Engineer: The target is UPF0102 protein C2142_12835.

Target sequence: MRAGGEEPGRGKAGTGRGTNNALGRYGERVAARRLAEAGLRILDRNWRCVEGELDIVALDGDTLAVCEVKTRSERGFQQPSEAIDRAKAARLQRLAERWMAERWPGHFARLAGPGYQPAPADPQWPPVPPGGVRIDLVAVINRVRGAASVDHLRGVV

Starting minibinder sequence: MRRFMRRDQEAAKRALRAVLVGAVKMQPDPRAILARVEASSTEEGFDILLALLPEALATLARGFIRTLSPEQRREFLRETVRDAYAAA

Co-folded model of the target and the binder:
């Protein structure tokens, strides 16, 4: 049912972003599935705090991968920027540090299983992943027909 | 990145040792496992112990062990076996 032409700039009309959120949520769902199929363990999706949000946090072996997802439709001729600028990278790094403080202890305990007993009163417990934090980009192209195209760019910053 | 690993090395040793001691205690015959570790090279000993862990945790533990020197690995394994015997 097409009553008229496209409505560019809809995302600037305040809080009515339902259609824009649908493409983004689809892209993030596709990205998470493809990362899991590639062997990464998804730890959190759409984690939010007062300072911002992280799209996907996953373990890639011994490395914590903070994955930014960028989704576009194949019907557009413009490609999304695959670069993360220095300001965004710094923000993602700070958010990753906050995620590590707030969420990693629970995830570590779940990985360790029911026999795990936390070390007593150690402010640096549990240990951070030894591979450190890596910032990744997952570029998703939603296609009119067929499966979405996914390109996982490791360590883009 | 690497600063997180190095700054936390002592805490990481304590954490991994606690995890490995706990894993050994949950086995039907902890002392038999420890005897196998003692009879093995350091690398084989770690392979035996890490096989007791869930895969994701074993991968993290291997990453940590790779940050240790050969002398540190031998000492860490020895300390872990000692603590596991005391707990068994």
């Amino acid at each position: 049912m097409r009553a008229g032409g496209e409505e560019p700039g809809r995302g600037k009309a305040g809080t009515g972003r339902g259609t824009n959120n649908a493409l983004g949520r689809y892209g993030e769902r596709v990205a998470a599935r493809r990362l899991a199929e590639a062997g990464l363990r998804i730890l959190d999706r759409n984690w939010r705090c007062v300072e911002g949000e992280l799209d996907i946090v996953a373990l890639d072996g011994d490395t914590l991968a903070v994955c930014e997802v960028k989704t576009r439709s194949e019907r557009g001729f413009q490609q999304p920027s695959e670069a993360i600028d220095r300001a965004k990278a710094a923000r993602l790094q700070r958010l990753a540090e906050r995620w590590m403080a707030e969420r990693w202890p629970g995830h570590f305990a779940r990985l360790a299983g029911p026999g795990y007993q936390p070390a007593p009163a150690d402010p640096q417990w549990p240990p951070v992943p030894p591979g450190g934090v890596r910032i990744d980009l997952v570029a998703v192209i939603n296609r009119v027909r067929g499966a979405a195209s996914v390109d996982h760019l490791r360590g883009v910053v | 990145m690497r600063r997180f690993m190095r700054r936390d090395q002592e805490a990481a040793k304590r954490a991994l040792r606690a995890v490995l001691v706990g894993a050994v205690k949950m086995q039907p015959d902890p002392r038999a496992i420890l005897a196998r570790v003692e009879a093995s090279s350091t690398e084989e000993g770690f392979d035996i112990l890490l096989a007791l862990l869930p895969e994701a945790l074993a991968t993290l533990a291997r990453g940590f062990i790779r940050t240790l020197s050969p002398e540190q690995r031998r000492e860490f394994l020895r300390e872990t076996v000692r603590d596991a015997y005391a707990a068994a």

Analyst: All the structures and binding effects here are predictions, not measurements.

Engineer: What do M1N and L60V do to the binder?

Analyst: The mutant is predicted to bind worse. In the parent sequence, loop residue M1 rests against target V133 and R134, and L60 in helix 4 meets target L59, D62, W104 and P129. Both substitutions remove nonpolar surface, but the mutant has no reliable pose, and neither can be blamed alone.

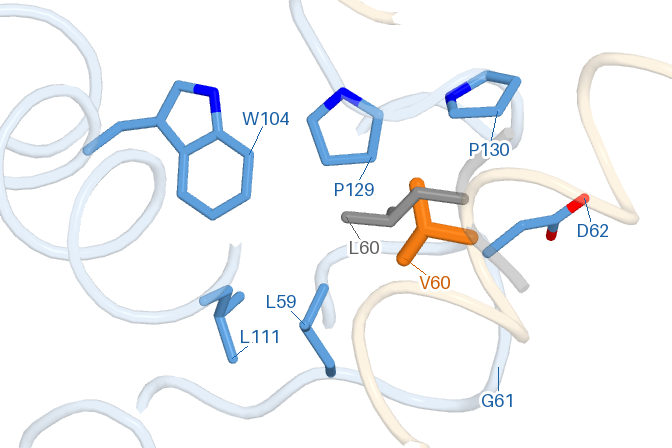
L60V near target L59, D62, W104 and P129, with the old side chain gray, the new one orange and target residues blue. Dashes in these pictures mark polar contacts in a single prediction; only those that persist from model to model count as bonds in the text.

Engineer: And F4Y, in the binder's opening loop?

Analyst: Predicted affinity is about the same, so the parent sequence stays. Phenylalanine lies against target E97 and V128, while tyrosine only grazes target V128 and P130.

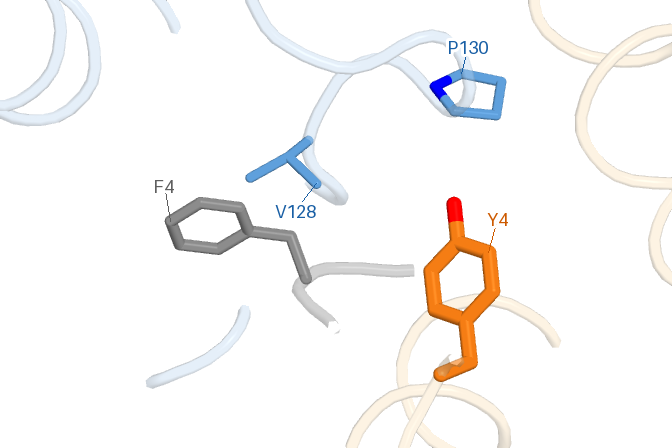
F4Y with target V128 and P130, the old binder laid onto the new pose.

Engineer: How about D8N with L60W?

Analyst: The calculation strongly disfavors it and cannot place the binder reliably. Its loop residue D8 only brushes target Q124 and V128 beforehand. Tryptophan may be too bulky for the leucine's site beside target W104, though the pair doesn't isolate that.

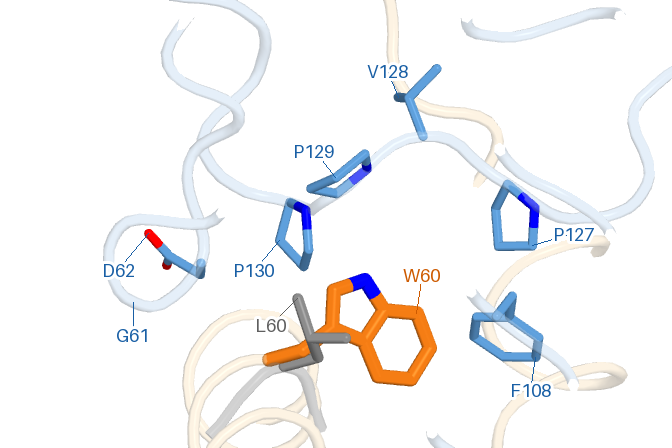
L60W with target D62, F108, P129 and P130.

Engineer: What about F4K and P54L?

Analyst: That mutant scores far below the parent sequence, with no dependable pose. Lysine replaces the ring beside target V128 with a flexible, charged chain. Binder P54 hardly reaches target L111, but its rigidity may shape its own loop. Either change could be responsible.

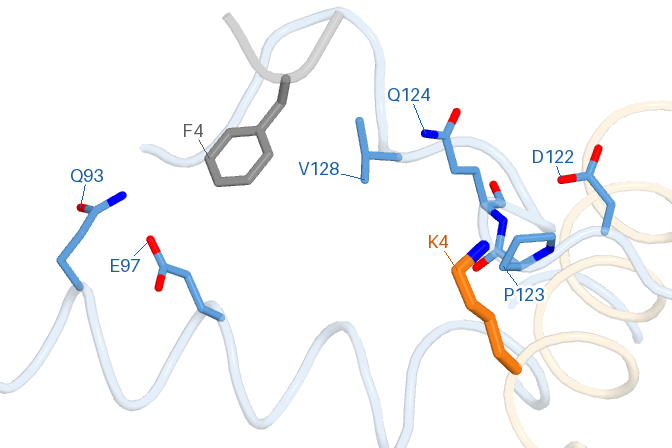
F4K laid onto the earlier pose, with target Q93, E97 and V128.

Engineer: What does A12L do in helix 1?

Analyst: It scores level with the parent sequence. Alanine and leucine both sit against target P127, so the extra bulk finds no new partner.

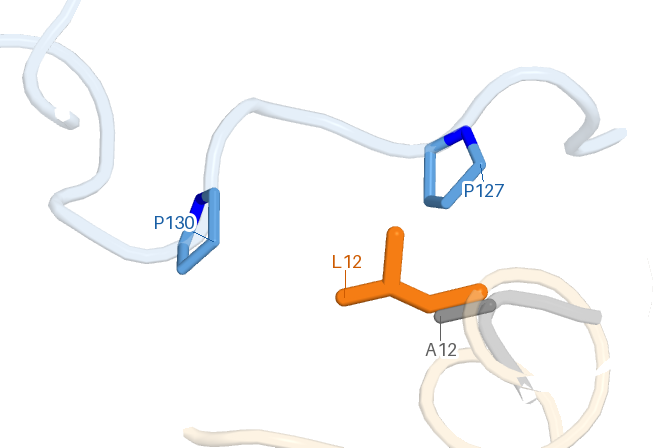
A12L with target P127 and P130.

Engineer: And A11R with A15V, in the same helix?

Analyst: Predicted binding is essentially unchanged, and neither is kept. Binder position 11 trades target Q124 for W125. Position 15 keeps target P127, loses W125 and reaches F108, Y116 and P126, without a net benefit for the pair.

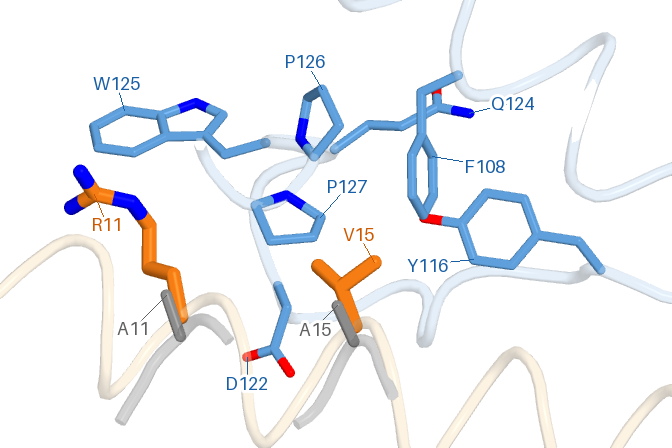
A15V and A11R with target F108, Y116, Q124, W125 and P127.

Engineer: What about L16Y, also in helix 1?

Analyst: It is predicted to bind far better and becomes the parent sequence. Leucine has no consistent target contact, whereas tyrosine lies against target P127, and aromatic rings often pair well with proline. The pose also shifts. Binder M1 reaches target G155, and binder R3 hydrogen-bonds to target T63 and the G131 backbone, while binder V19 leaves target Y116. The gain may reflect this repositioning as well as the ring contact.

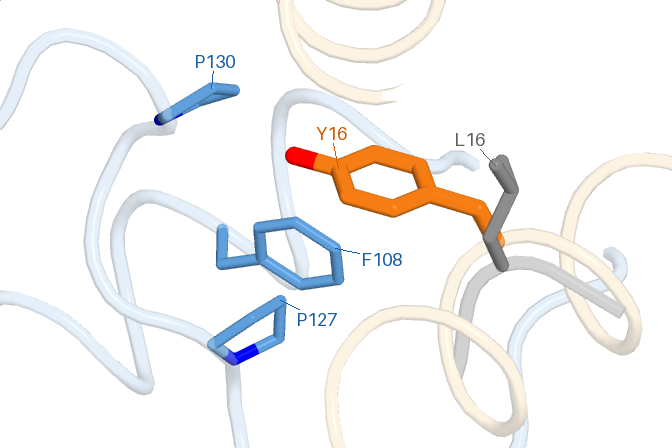
L16Y with target F108, P127 and P130.

Engineer: How does R14T fare on that background?

Analyst: The calculation has no real preference, so arginine stays. This helix 1 position loses its salt bridge to target D122, and threonine finds no steady partner. The binder's new M1 and R3 contacts also go, while its V19 regains target Y116. The salt bridge appears dispensable.

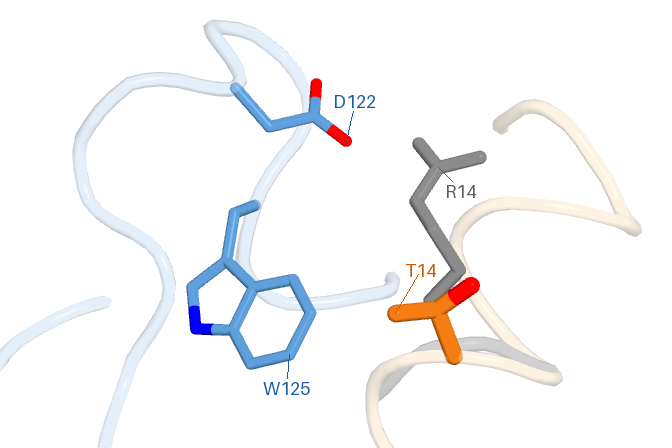
R14T with target D122 and W125.

Engineer: And R6Y with A11I?

Analyst: The mutant scores about the same and isn't carried forward. Either residue at loop position 6 only skims target V128. Isoleucine keeps target Q124 and adds W125. Binder R14 and V19 gain target W125 and Y116 respectively, while binder D8 loses target Q124.

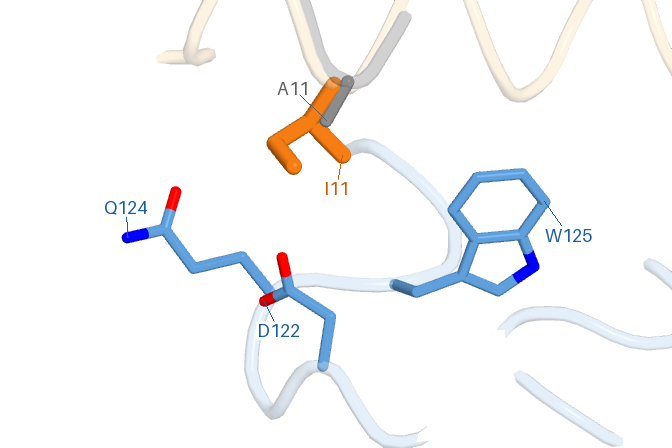
A11I with target D122, Q124 and W125.

Engineer: What happens with R14L and P54L?

Analyst: Predicted affinity is far lower, and no trustworthy pose emerges. Leucine cannot form the salt bridge to target D122, but R14T loses that harmlessly. Suspicion therefore falls on replacing the binder's proline near target L111, although R14L could contribute.

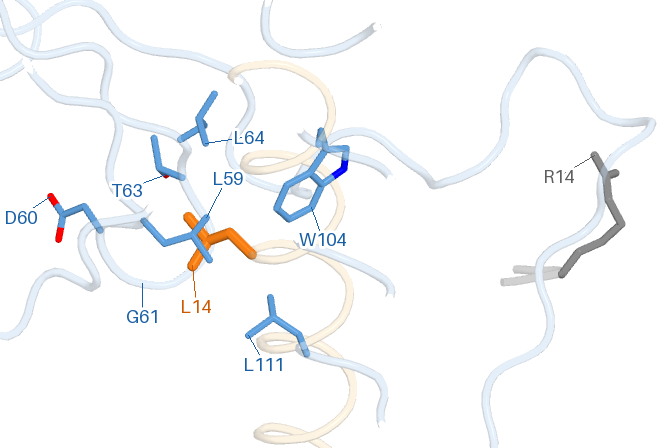
R14L laid onto the earlier pose, with target L59, T63, W104 and L111.

Engineer: And F4Y with P54I?

Analyst: By the model, this mutant is far less likely to bind, and its placement is uncertain. In the current parent sequence, F4 nestles against target Q93, A96, V133 and I135, with a backbone hydrogen bond to V133, so the earlier tolerance of tyrosine may no longer apply. Still, every mutant replacing binder P54 falls sharply, suggesting that the loop depends on proline.

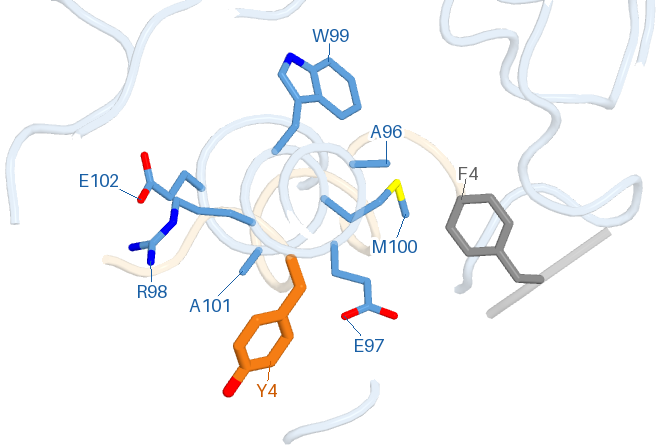
F4Y laid onto the earlier pose, with target A96, E97 and M100.

Engineer: What does R7L do in the opening loop?

Analyst: It scores above the parent sequence and is kept alongside L16Y. Arginine rests on target P130 and hydrogen-bonds to its backbone, while leucine keeps only the nonpolar contact. Binder R3 also settles against target T63, and binder V19 against target Y116. A hydrophobic side chain plausibly suits this proline-rich stretch better than a charged one.

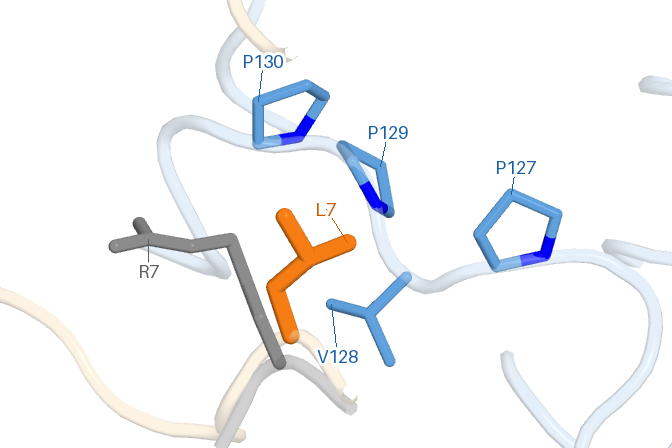
R7L with target P127, V128, P129 and P130.

Engineer: How about R2H, in the same loop?

Analyst: Predicted affinity holds about steady, so R2 stays. Arginine brushes target V133, R134 and G155 through V157, while histidine sits more firmly on V157. Binder M1 gains target R134, but binder L60 loses target P129.

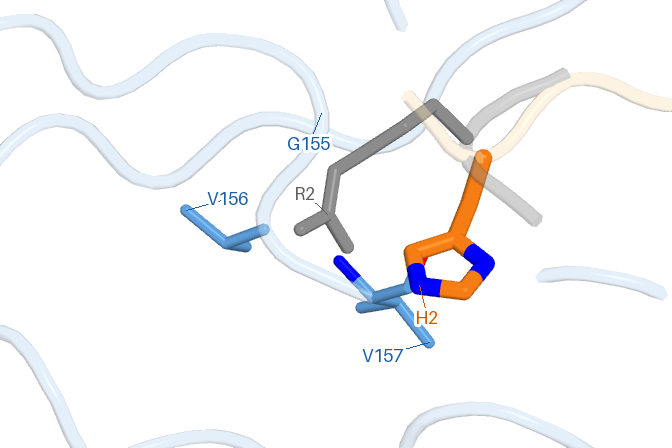
R2H with target G155, V156 and V157.

Engineer: And A11S with M26I, both in helix 1?

Analyst: The pair is neither favored nor disfavored by the calculation, and isn't kept. Serine retains target Q124 and adds a hydrogen bond to D122. Isoleucine meets target G115, just as methionine does.

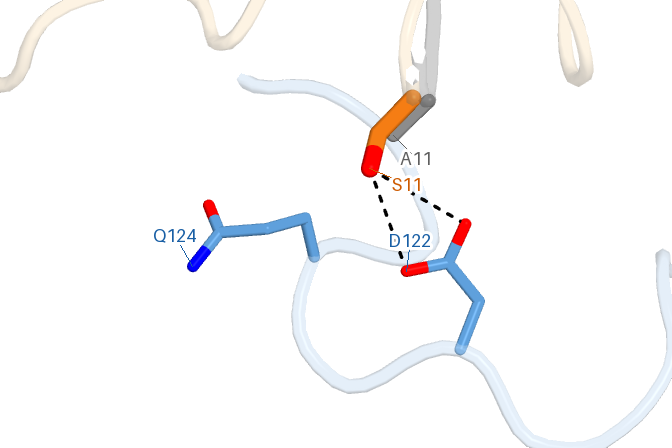
A11S with target D122 and Q124.

Engineer: What about A12W and F64L?

Analyst: This mutant is predicted to bind worse. Where alanine now only grazes target P127, tryptophan covers P127, V128 and P130 and hydrogen-bonds to the V128 backbone. However, F64L in helix 4 loosens the contact with target P130, and binder Y16 and L60 lose target P127 and P129 respectively. Tryptophan may displace the tyrosine, or the missing phenylalanine may matter.

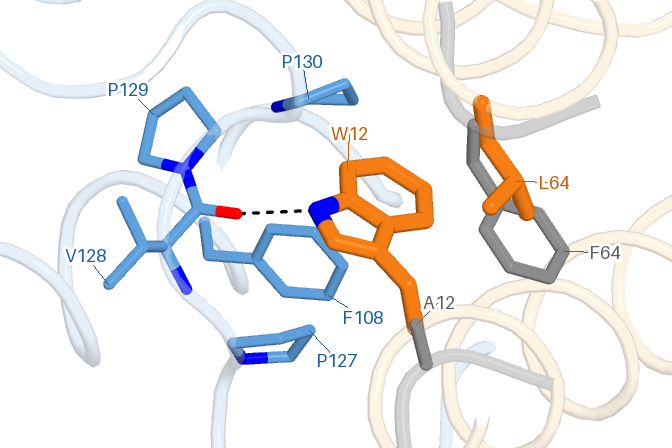
A12W and F64L with target P127, V128, P129 and P130.

Engineer: And M1P with L57G?

Analyst: Predicted affinity is higher, and both are kept. Methionine has no steady contact in the parent sequence, and proline just brushes target G155. In helix 4, leucine's contacts with target F108, L111 and A112 give way to a backbone hydrogen bond between glycine and L111. Binder V19 and P54 gain target A112, and binder M26 gains target P114, while binder L60 loses target P130. Glycine may allow a closer approach, but neither substitution is tested alone.

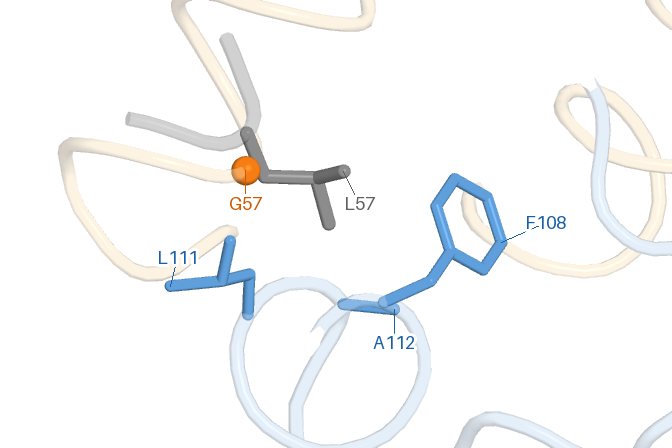
L57G with target F108, L111 and A112.

Engineer: Which design comes out best overall?

Analyst: The one carrying M1P, R7L, L16Y and L57G. It is predicted to bind far better than the start, with a confidently modelled interface.

Its sequence: PRRFMRLDQEAAKRAYRAVLVGAVKMQPDPRAILARVEASSTEEGFDILLALLPEAGATLARGFIRTLSPEQRREFLRETVRDAYAAA

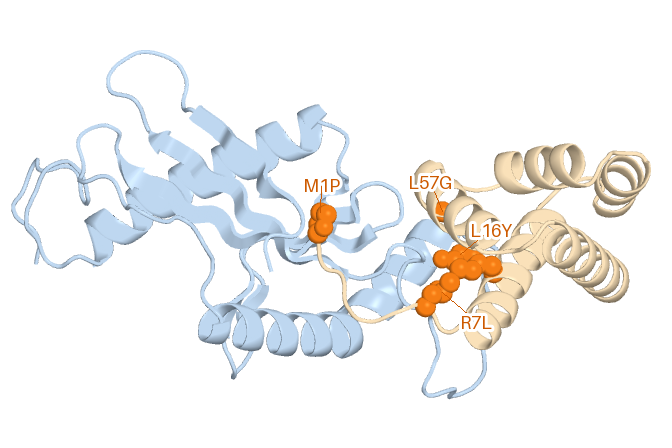
The whole final complex, with the target pale blue, the binder pale orange and side chains that differ from the start as orange spheres.

Engineer: So what does this target want from a binder?

Analyst: The predictions favor nonpolar cover over target W125 through P130 and nearby F108. The clearest evidence is for tyrosine at binder position 16, against target F108 and P127, followed by leucine at 7, against target V128 and P130.

In the binder's opening loop, the model places F4 and M5 on a largely nonpolar patch around target V133, with R3 hydrogen-bonding to target T63 and G131. In helix 4, it favors leucine at 60 against target L59 and W104, and glycine at 57 against the target L111 backbone, at least alongside M1P.

Extra contacts at binder positions 2, 11 and 15 bring no predicted gain, and the salt bridge from 14 seems optional. The calculation disfavors mutants that replace binder P54, change L60 to valine or tryptophan, or combine tryptophan at 12 with leucine at 64, though each of those cautions rests on paired substitutions.